The target is an Ig-like domain-containing protein.

Target sequence: MAKTAKQRKRSMAGFVGANGGTPLAPENSAAPEVTGTAQVGEELTASAGTWTGRPAPSLSYQWNRDGEPISGATANTYEPIEDDVGSPLTVTVTAANWSGTAAETSDPTANVAAAA

Starting nanobody, numbered sequentially along the chain: DVQLVESGGGLVNPGGSLRLSCAASGRSISNHIMGWFRQAPGKEREFVVAITLSGKTTDAVSLEGRFTISRDNAKNTVYLQINSLRPEDTAVYYCASAKLTGFRPGKDESDYDYWGQGTLVTVSS

In silico complex, binder last:
Amino acid sequence: MAKTAKQRKRSMAGFVGANGGTPLAPENSAAPEVTGTAQVGEELTASAGTWTGRPAPSLSYQWNRDGEPISGATANTYEPIEDDVGSPLTVTVTAANWSGTAAETSDPTANVAAAA
Amino acid sequence: DVQLVESGGGLVNPGGSLRLSCAASGRSISNHIMGWFRQAPGKEREFVVAITLSGKTTDAVSLEGRFTISRDNAKNTVYLQINSLRPEDTAVYYCASAKLTGFRPGKDESDYDYWGQGTLVTVSS
């Protein structure tokens, strides 16, 4: 609290950004990827891809069965279930900061195979 | 961005068949849901049919199964087979694609991100 309240009030009048840089909405420069075996009982892992943005964006995940969001499947891992058999899986990563949001979806896996 | 170009429209007799093509470029459509819409003269654009990544389809009930969508991801192309053509099928037909963003694209045109310029189908009366 070295500066007076009056001085801080004047400093706040022209807010541009916390670090002096221009705020930037999130943008993707490398897509998310799914690794692992697309098979019931085998854990898949999503890489988030590469995202820019200022402030650095927060990331969230959504796994999809044949393009349809799987309810509750929001971790960066997913273990396929019997309902997935015959469907390709993708993951959508959403990046958000207070300047905006952007989303990118992985290439599809192979169709999920039944348990071994 | 995906760019979509429809082709195959033309003049056909009632009861005839026609196959439309939609060539995609810029990005692979393998992770896009694809659809066809149409706009008849003086009407709003309406949903015809859509296809998922695995090839499952949803069509407008009023079209009685006469419209079949298919996809060939290796050619980055989508097709519309139109059978038993009627004069009321006269319209500009549009190909559309939707990115997967964690919401299911449906029958609303607002669910689709990229659009072609359309191809005219005229069914003689």
């Amino acid at each position: 609290m070295a500066k007076t309240a009056k001085q801080r009030k004047r400093s706040m009048a022209g807010f541009v950004g916390a670090n002096g840089g221009t705020p930037l909405a999130p943008e993707n420069s490398a897509a998310p990827e799914v690794t692992g075996t697309a098979q019931v009982g085998e854990e898949l892992t999503a890489s988030a891809g590469t995202w820019t943005g200022r402030p650095a964006p927060s990331l969230s995940y959504q796994w999809n069965r044949d393009g349809e969001p799987i309810s509750g499947a929001t971790a960066n891992t997913y273990e396929p279930i019997e309902d997935d058999v015959g469907s390709p899986l993708t993951v959508t990563v959403t990046a958000a900061n207070w300047s905006g949001t952007a989303a990118e979806t992985s290439d599809p896996t192979a169709n999920v195979a039944a348990a071994a | 961005d995906v760019q979509l170009v429809e082709s195959g429209g033309g003049l056909v007799n009632p009861g005839g068949s026609l196959r439309l093509s939609c060539a995609a470029s810029g990005r692979s459509i393998s992770n896009h849901i694809m659809g066809w819409f149409r706009q008849a003269p003086g009407k709003e654009r309406e949903f015809v049919v859509a296809i998922t990544l695995s090839g499952k389809t949803t069509d407008a009930v009023s079209l009685e199964g006469r419209f079949t969508i298919s996809r060939d991801n290796a050619k980055n192309t989508v097709y519309l087979q139109i059978n038993s053509l009627r004069p009321e099928d006269t319209a500009v037909y549009y190909c559309a694609s939707a990115k997967l963003t964690g919401f299911r694209p449906g029958k609303d045109e607002s669910d689709y991100d990229y659009w072609g310029q359309g191809t005219l189908v005229t069914v003689s009366s």

All structures and binding outcomes here are predictions from computed models, not measurements.

Trial 1 changes binder threonine 52 to histidine in CDR2, where the threonine hydrogen-bonds to and packs against target Asp66. The variant ranks worse and is dropped. It yields no reliable pose, possibly because the imidazole ring cannot fit where the small hydroxyl side chain meets the carboxylate.

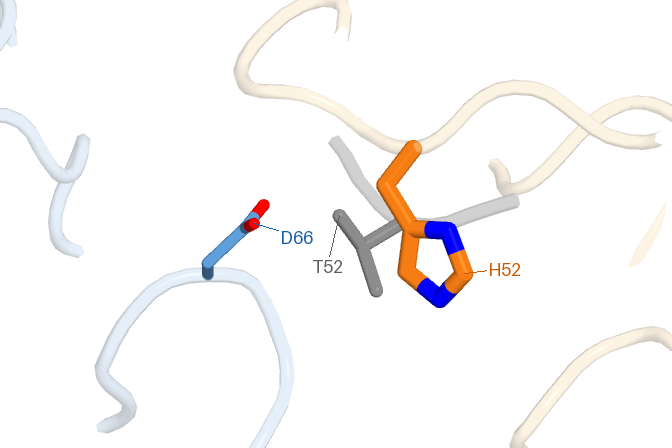
Threonine 52 to histidine near target Asp66, with the old side chain gray, the new one orange and target residues blue. Here and below, any dashes link polar atoms that lie close in one sampled model; only those that persist from model to model count as bonds in the text.

Trial 2 changes binder isoleucine 33 to valine in CDR1 and proline 105 to arginine in CDR3, neither having a steady target contact. Predicted affinity increases, and both replacements are kept. In a shifted pose, Val33 packs against target Gly67 and Arg105 grazes target Glu68. Binder Leu53 gains target Pro88, while binder Leu100 gains target Asn64 and Glu68. This broader packing may explain the gain, which cannot be assigned to either replacement.

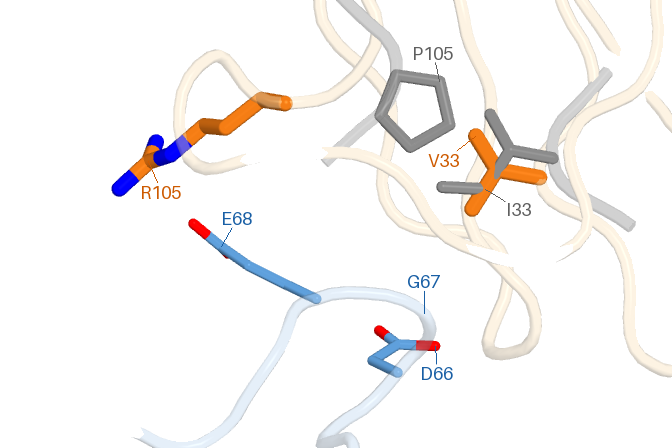
Isoleucine 33 to valine and proline 105 to arginine, with target Asp66, Gly67 and Glu68.

Trial 3 changes binder alanine 98 to leucine, at a CDR3 position without steady target contact. Predicted affinity falls sharply, so alanine stays. The leucine finds no partner either. Binder Lys99 trades a hydrogen bond to the target Ala103 backbone for packing on target Glu104, and binder Val33 and Thr52 lose packing, suggesting that the added bulk disturbs neighboring loops.

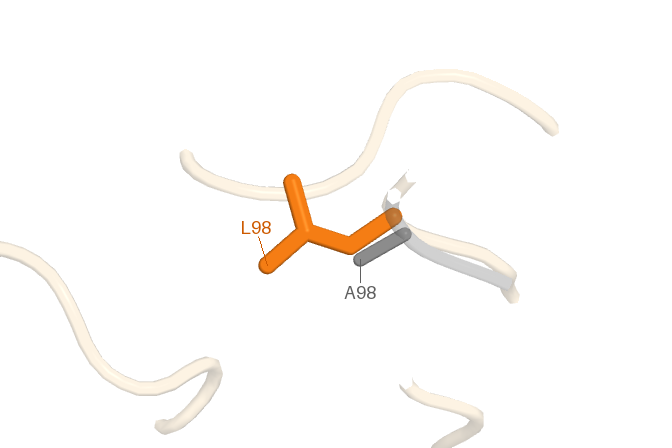
Alanine 98 to leucine, with no target residue close enough to draw.

Trial 4 changes binder serine 54 to methionine. This CDR2 serine hydrogen-bonds to target Asp66 through both backbone and side chain, and rests against target Pro88. The variant scores below the best design so far and is discarded. Methionine keeps the backbone bond and packs on target Asp66, Ser87 and Pro88, but this apparently cannot offset the missing hydroxyl bond. Binder Leu100 also loses target Glu68.

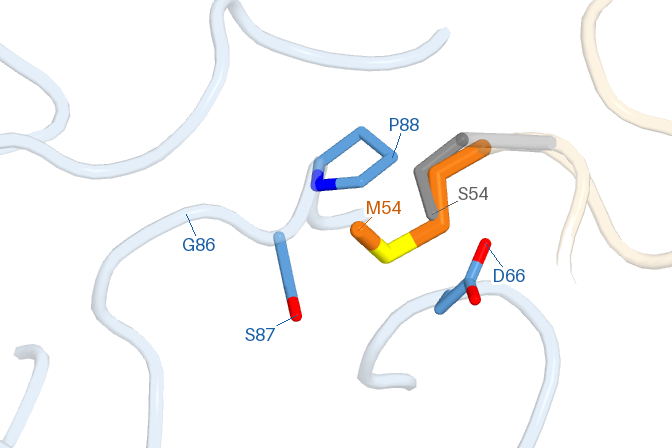
Serine 54 to methionine, with target Asp66, Ser87 and Pro88.

Trial 5 changes binder leucine 100 to proline and arginine 104 to isoleucine in CDR3. The leucine packs on target Asn64, Glu68 and Pro69, while the arginine has no steady contact in this design. The pair is predicted to weaken binding greatly and is dropped. The pose moves, leaving Pro100 against target Thr105 and Ile104 only brushing target Glu68. Binder Val33, Leu53 and Lys99 all lose contacts, perhaps because CDR3 changes shape.

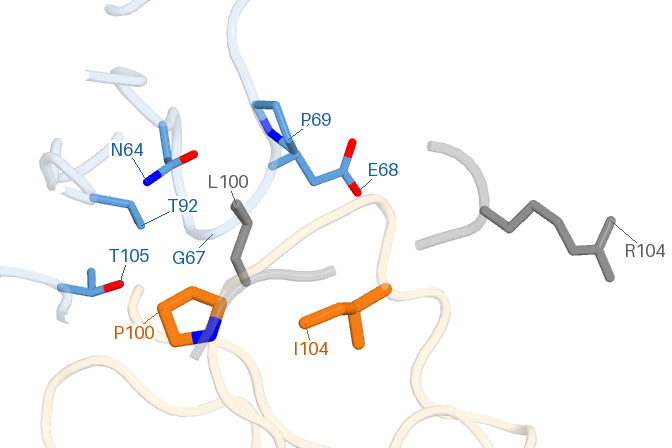
Leucine 100 to proline and arginine 104 to isoleucine, with target Asn64, Glu68, Pro69 and Thr105.

Trial 6 changes binder leucine 53 to asparagine in CDR2. The leucine packs on target Pro88, and its backbone hydrogen-bonds to target Asp66. The variant ranks far worse, and leucine is retained. No dependable pose emerges; a polar amide is probably a poor substitute for a hydrocarbon against the proline ring.

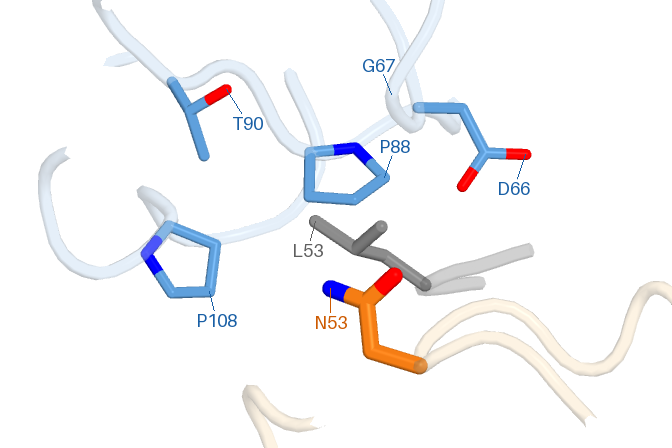
Leucine 53 to asparagine, with target Asp66, Pro88 and Pro108.

Trial 7 changes binder histidine 32 to lysine, at a CDR1 position with no stable target contact. Predicted affinity rises, and the lysine is carried forward, although it makes no steady contact either. As the pose shifts, binder Leu100 moves from target Asn64 and Glu68 to Ala103 and Glu104, and binder Lys99 loses its hydrogen bond. The contacts do not explain the gain, though positive charge may suit this acidic surface.

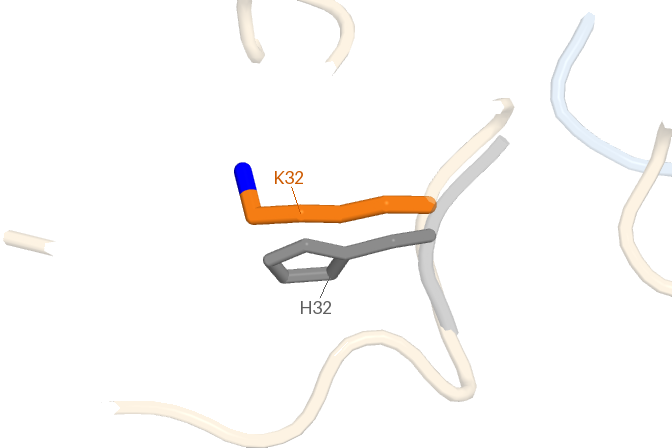
Histidine 32 to lysine, with no target residue near enough to show.

Trial 8 changes binder asparagine 31 to phenylalanine, serine 54 to aspartate and leucine 100 to phenylalanine. Asn31, in CDR1, hydrogen-bonds to the backbone of target Thr105 and Ser106. Ser54 engages target Asp66 and Pro88, and Leu100 packs on target Ala103 and Glu104. Predicted affinity decreases steeply, and none is kept. No reliable pose results. Lost hydrogen bonds, aromatic crowding or repulsion from target Asp66 could each contribute.

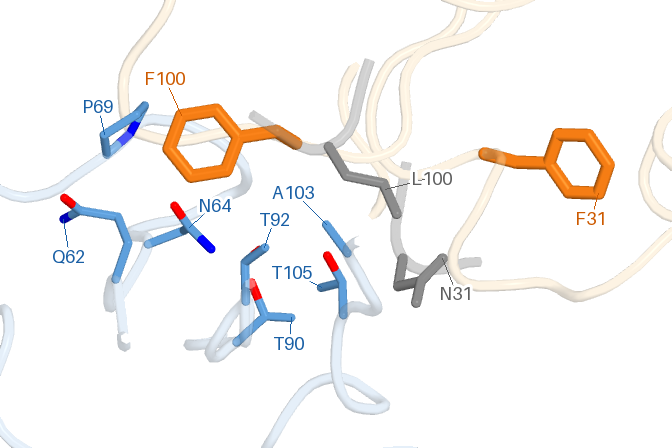
Leucine 100 to phenylalanine and asparagine 31 to phenylalanine, laid onto the earlier pose, with target Asn64, Ala103 and Thr105.

Trial 9 revisits binder serine 54 to methionine, now alongside Lys32, with the serine still engaging target Asp66 and Pro88. The variant scores far below the best design so far and is set aside. Methionine again adds packing on target Asp66 and Ser87 but lacks the side-chain hydrogen bond. No other contacts change, strengthening the inference that the hydroxyl matters.

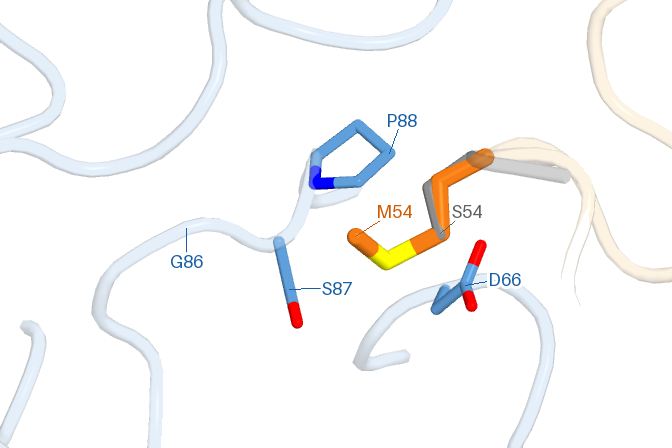
Serine 54 to methionine beside target Asp66, Gly86, Ser87 and Pro88.

Trial 10 changes binder alanine 98 to leucine, leucine 100 to proline and glycine 106 to asparagine, all in CDR3. Of the old residues, only Leu100 has steady contacts, with target Ala103 and Glu104. The combination is predicted to strengthen binding and becomes the best design so far. In a new pose, Leu98 packs on target Glu68, Pro100 lightly touches target Asn64, Pro69 and Thr92, and Asn106 has no steady partner. Binder Ser54 loses target Pro88, but binder Leu53 gains target Asp66, Gly67 and Pro108. Leu98 and Pro100 each appeared in an earlier losing variant, so their value probably depends on the surrounding sequence.

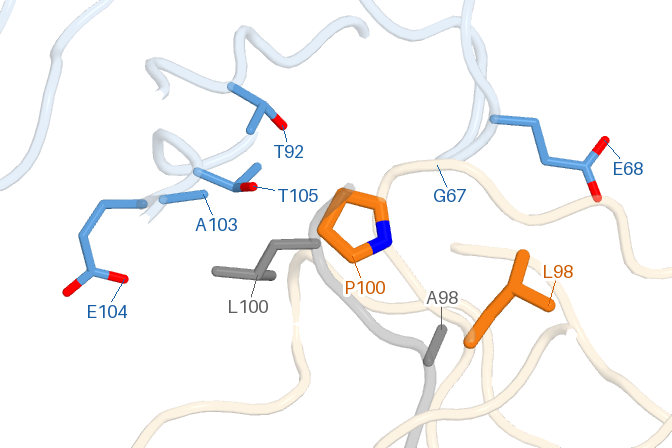
Leucine 100 to proline and alanine 98 to leucine, with target Glu68, Thr92, Ala103 and Glu104.

Trial 11 changes binder serine 54 to aspartate and phenylalanine 103 to leucine. The serine hydrogen-bonds to target Asp66, and the CDR3 phenylalanine lies against target Glu68 and Pro69. Predicted affinity falls a long way, and both are discarded. The model finds no trustworthy pose. Facing carboxylates and the loss of a broad aromatic surface are both plausible causes.

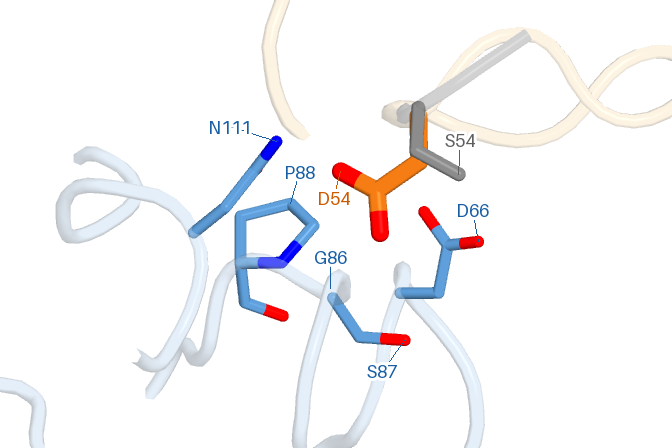
Serine 54 to aspartate, laid onto the earlier pose, with target Asp66, Ser87 and Pro88.

Trial 12 changes binder serine 30 to leucine, threonine 52 to asparagine and lysine 56 to asparagine. Ser30 grazes target Pro108, Thr52 bonds to and packs on target Asp66, and Lys56 brushes target Asp66 and Ser87. The variant ranks much worse and is dropped. Leu30 packs on target Pro108 while binder Leu53 loses that contact. Asn52 still packs on target Asp66 but without a hydrogen bond, and Asn56 only skims it. Losing both that bond and a nearby positive charge may be costly.

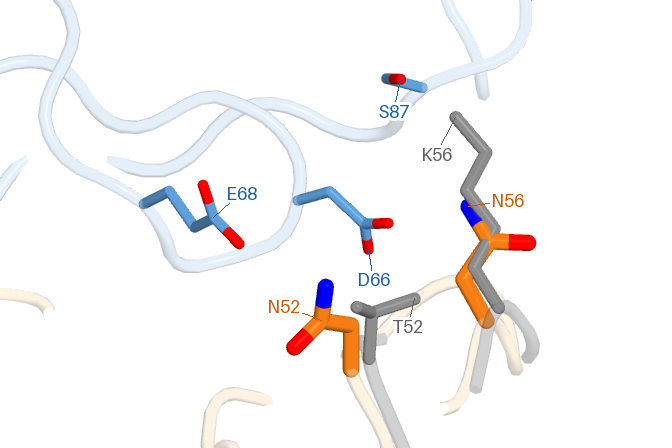
Threonine 52 to asparagine and lysine 56 to asparagine, with target Asp66, Glu68 and Ser87.

Trial 13 reverts binder valine 33 to isoleucine and proline 100 to leucine. The valine packs on target Gly67, and the proline grazes target Asn64, Pro69 and Thr92. Predicted affinity decreases, so neither reversion stays. Ile33 still meets target Gly67, and Leu100 packs on target Thr105 in a shifted pose. Binder Arg104 trades its backbone bond to target Glu68 for contacts with Gly67 and Pro69, while binder Leu53 and Phe103 lose packing. The larger side chains may disturb the fit.

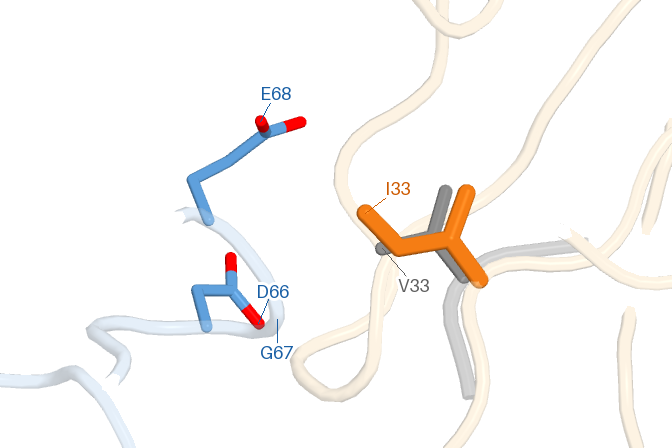
Valine 33 to isoleucine, with target Asp66, Gly67 and Glu68.

Trial 14 changes binder leucine 53 to isoleucine, serine 54 to arginine and glycine 102 to serine. Leu53 packs on target Asp66, Gly67, Pro88 and Pro108, Ser54 bonds to target Asp66, and Gly102 brushes target Glu68 and Pro69. The variant scores well below the best design so far and is not kept. Arg54 forms a salt bridge with target Asp66 and a hydrogen bond to Ser87. However, Ile53 misses target Gly67, and both Ser102 and binder Phe103 lose target Glu68. The new polar contacts apparently cannot compensate for a poorer fit.

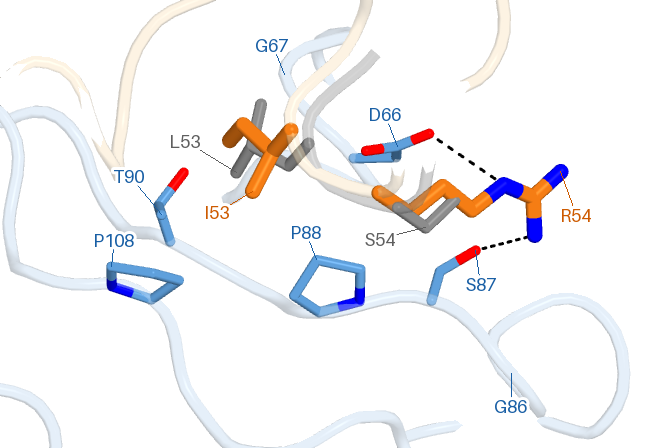
Leucine 53 to isoleucine and serine 54 to arginine, with target Asp66, Gly67, Ser87 and Pro88.

Trial 15 changes binder leucine 53 to phenylalanine and glycine 102 to leucine. The leucine spans target Asp66, Gly67, Pro88 and Pro108, and the glycine skims target Glu68 and Pro69. The pair is predicted to weaken binding substantially and is discarded. No credible pose is found, perhaps because one or both larger residues crowd the interface.

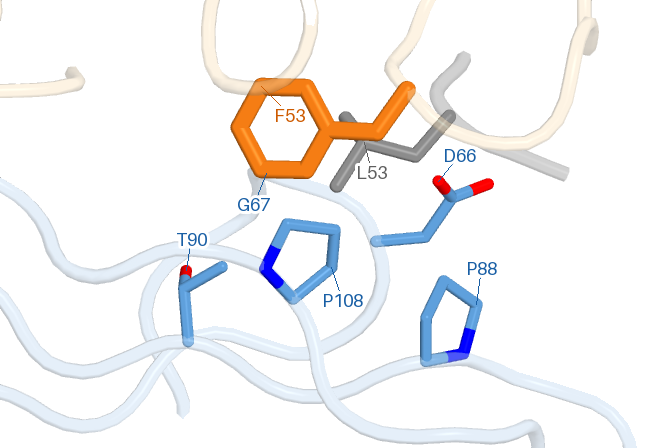
Leucine 53 to phenylalanine, with target Asp66, Gly67, Pro88 and Pro108.

Trial 16 changes binder serine 28 to threonine, valine 33 to isoleucine and threonine 101 to arginine. Ser28 has no steady contact, Val33 packs on target Gly67, and Thr101 grazes target Pro69. Predicted affinity falls markedly, and all three are dropped. Thr28 brushes target Asp107, Ile33 retains target Gly67, and Arg101 finds no stable partner. Binder Leu53 loses target Pro108 and binder Arg104 its backbone bond to target Glu68, as in trial 13. Binder Phe103 also loses target Pro69. Ile33 is a shared suspect, but is never tested alone.

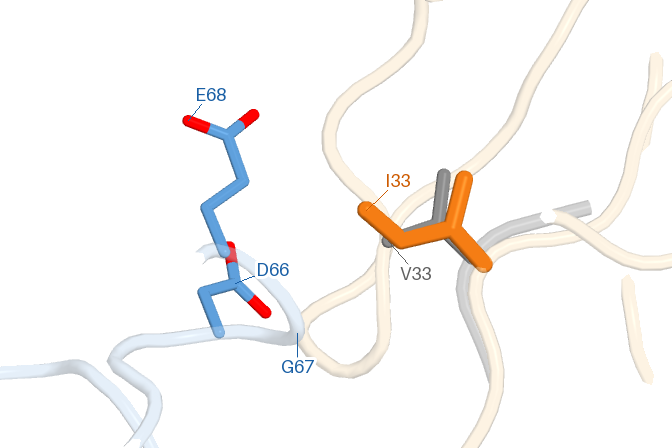
Valine 33 to isoleucine beside target Asp66, Gly67 and Glu68.

The best design overall comes from trial 10 and ranks far better than the start, with a confidently predicted interface. It carries the replacements Lys32, Val33, Leu98, Pro100, Arg105 and Asn106.

Final sequence: DVQLVESGGGLVNPGGSLRLSCAASGRSISNKVMGWFRQAPGKEREFVVAITLSGKTTDAVSLEGRFTISRDNAKNTVYLQINSLRPEDTAVYYCASLKPTGFRRNKDESDYDYWGQGTLVTVSS

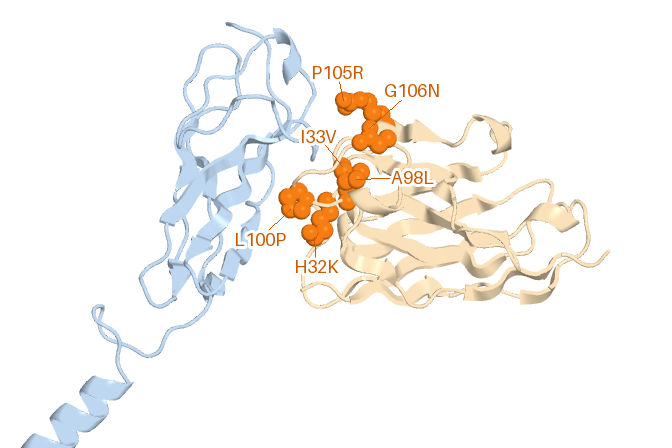
The final complex, with the target pale blue, the binder pale orange and side chains that differ from the start as orange spheres.

The predictions favor a binder that grips the target loop from Asp66 to Pro69. Small hydroxyl side chains at binder positions 52 and 54 hydrogen-bond to target Asp66, supported by the backbone of 53 and 54. Leucine at binder position 53 covers target Gly67, Pro88 and Pro108, and a compact valine at 33 sits against Gly67. Binder Leu98 and the aromatic Phe103 pack on target Glu68, with Phe103 also reaching Pro69, while binder Arg104 adds a salt bridge and backbone bond to Glu68. Along the neighboring target segment, binder Arg27 pairs with Glu104, and the amide of binder Asn31 bonds to the backbone of Thr105 and Ser106.

The predictions disfavor larger side chains at binder positions 52 and 54 and a polar one at 53. From combined replacements alone, they also caution against negative charge near target Asp66, other hydrophobic shapes at binder position 53 and extra bulk at 33 or 102. They favor judging CDR3 replacements together, and preserving the hydrogen bonds to target Asp66 over adding packing at their expense.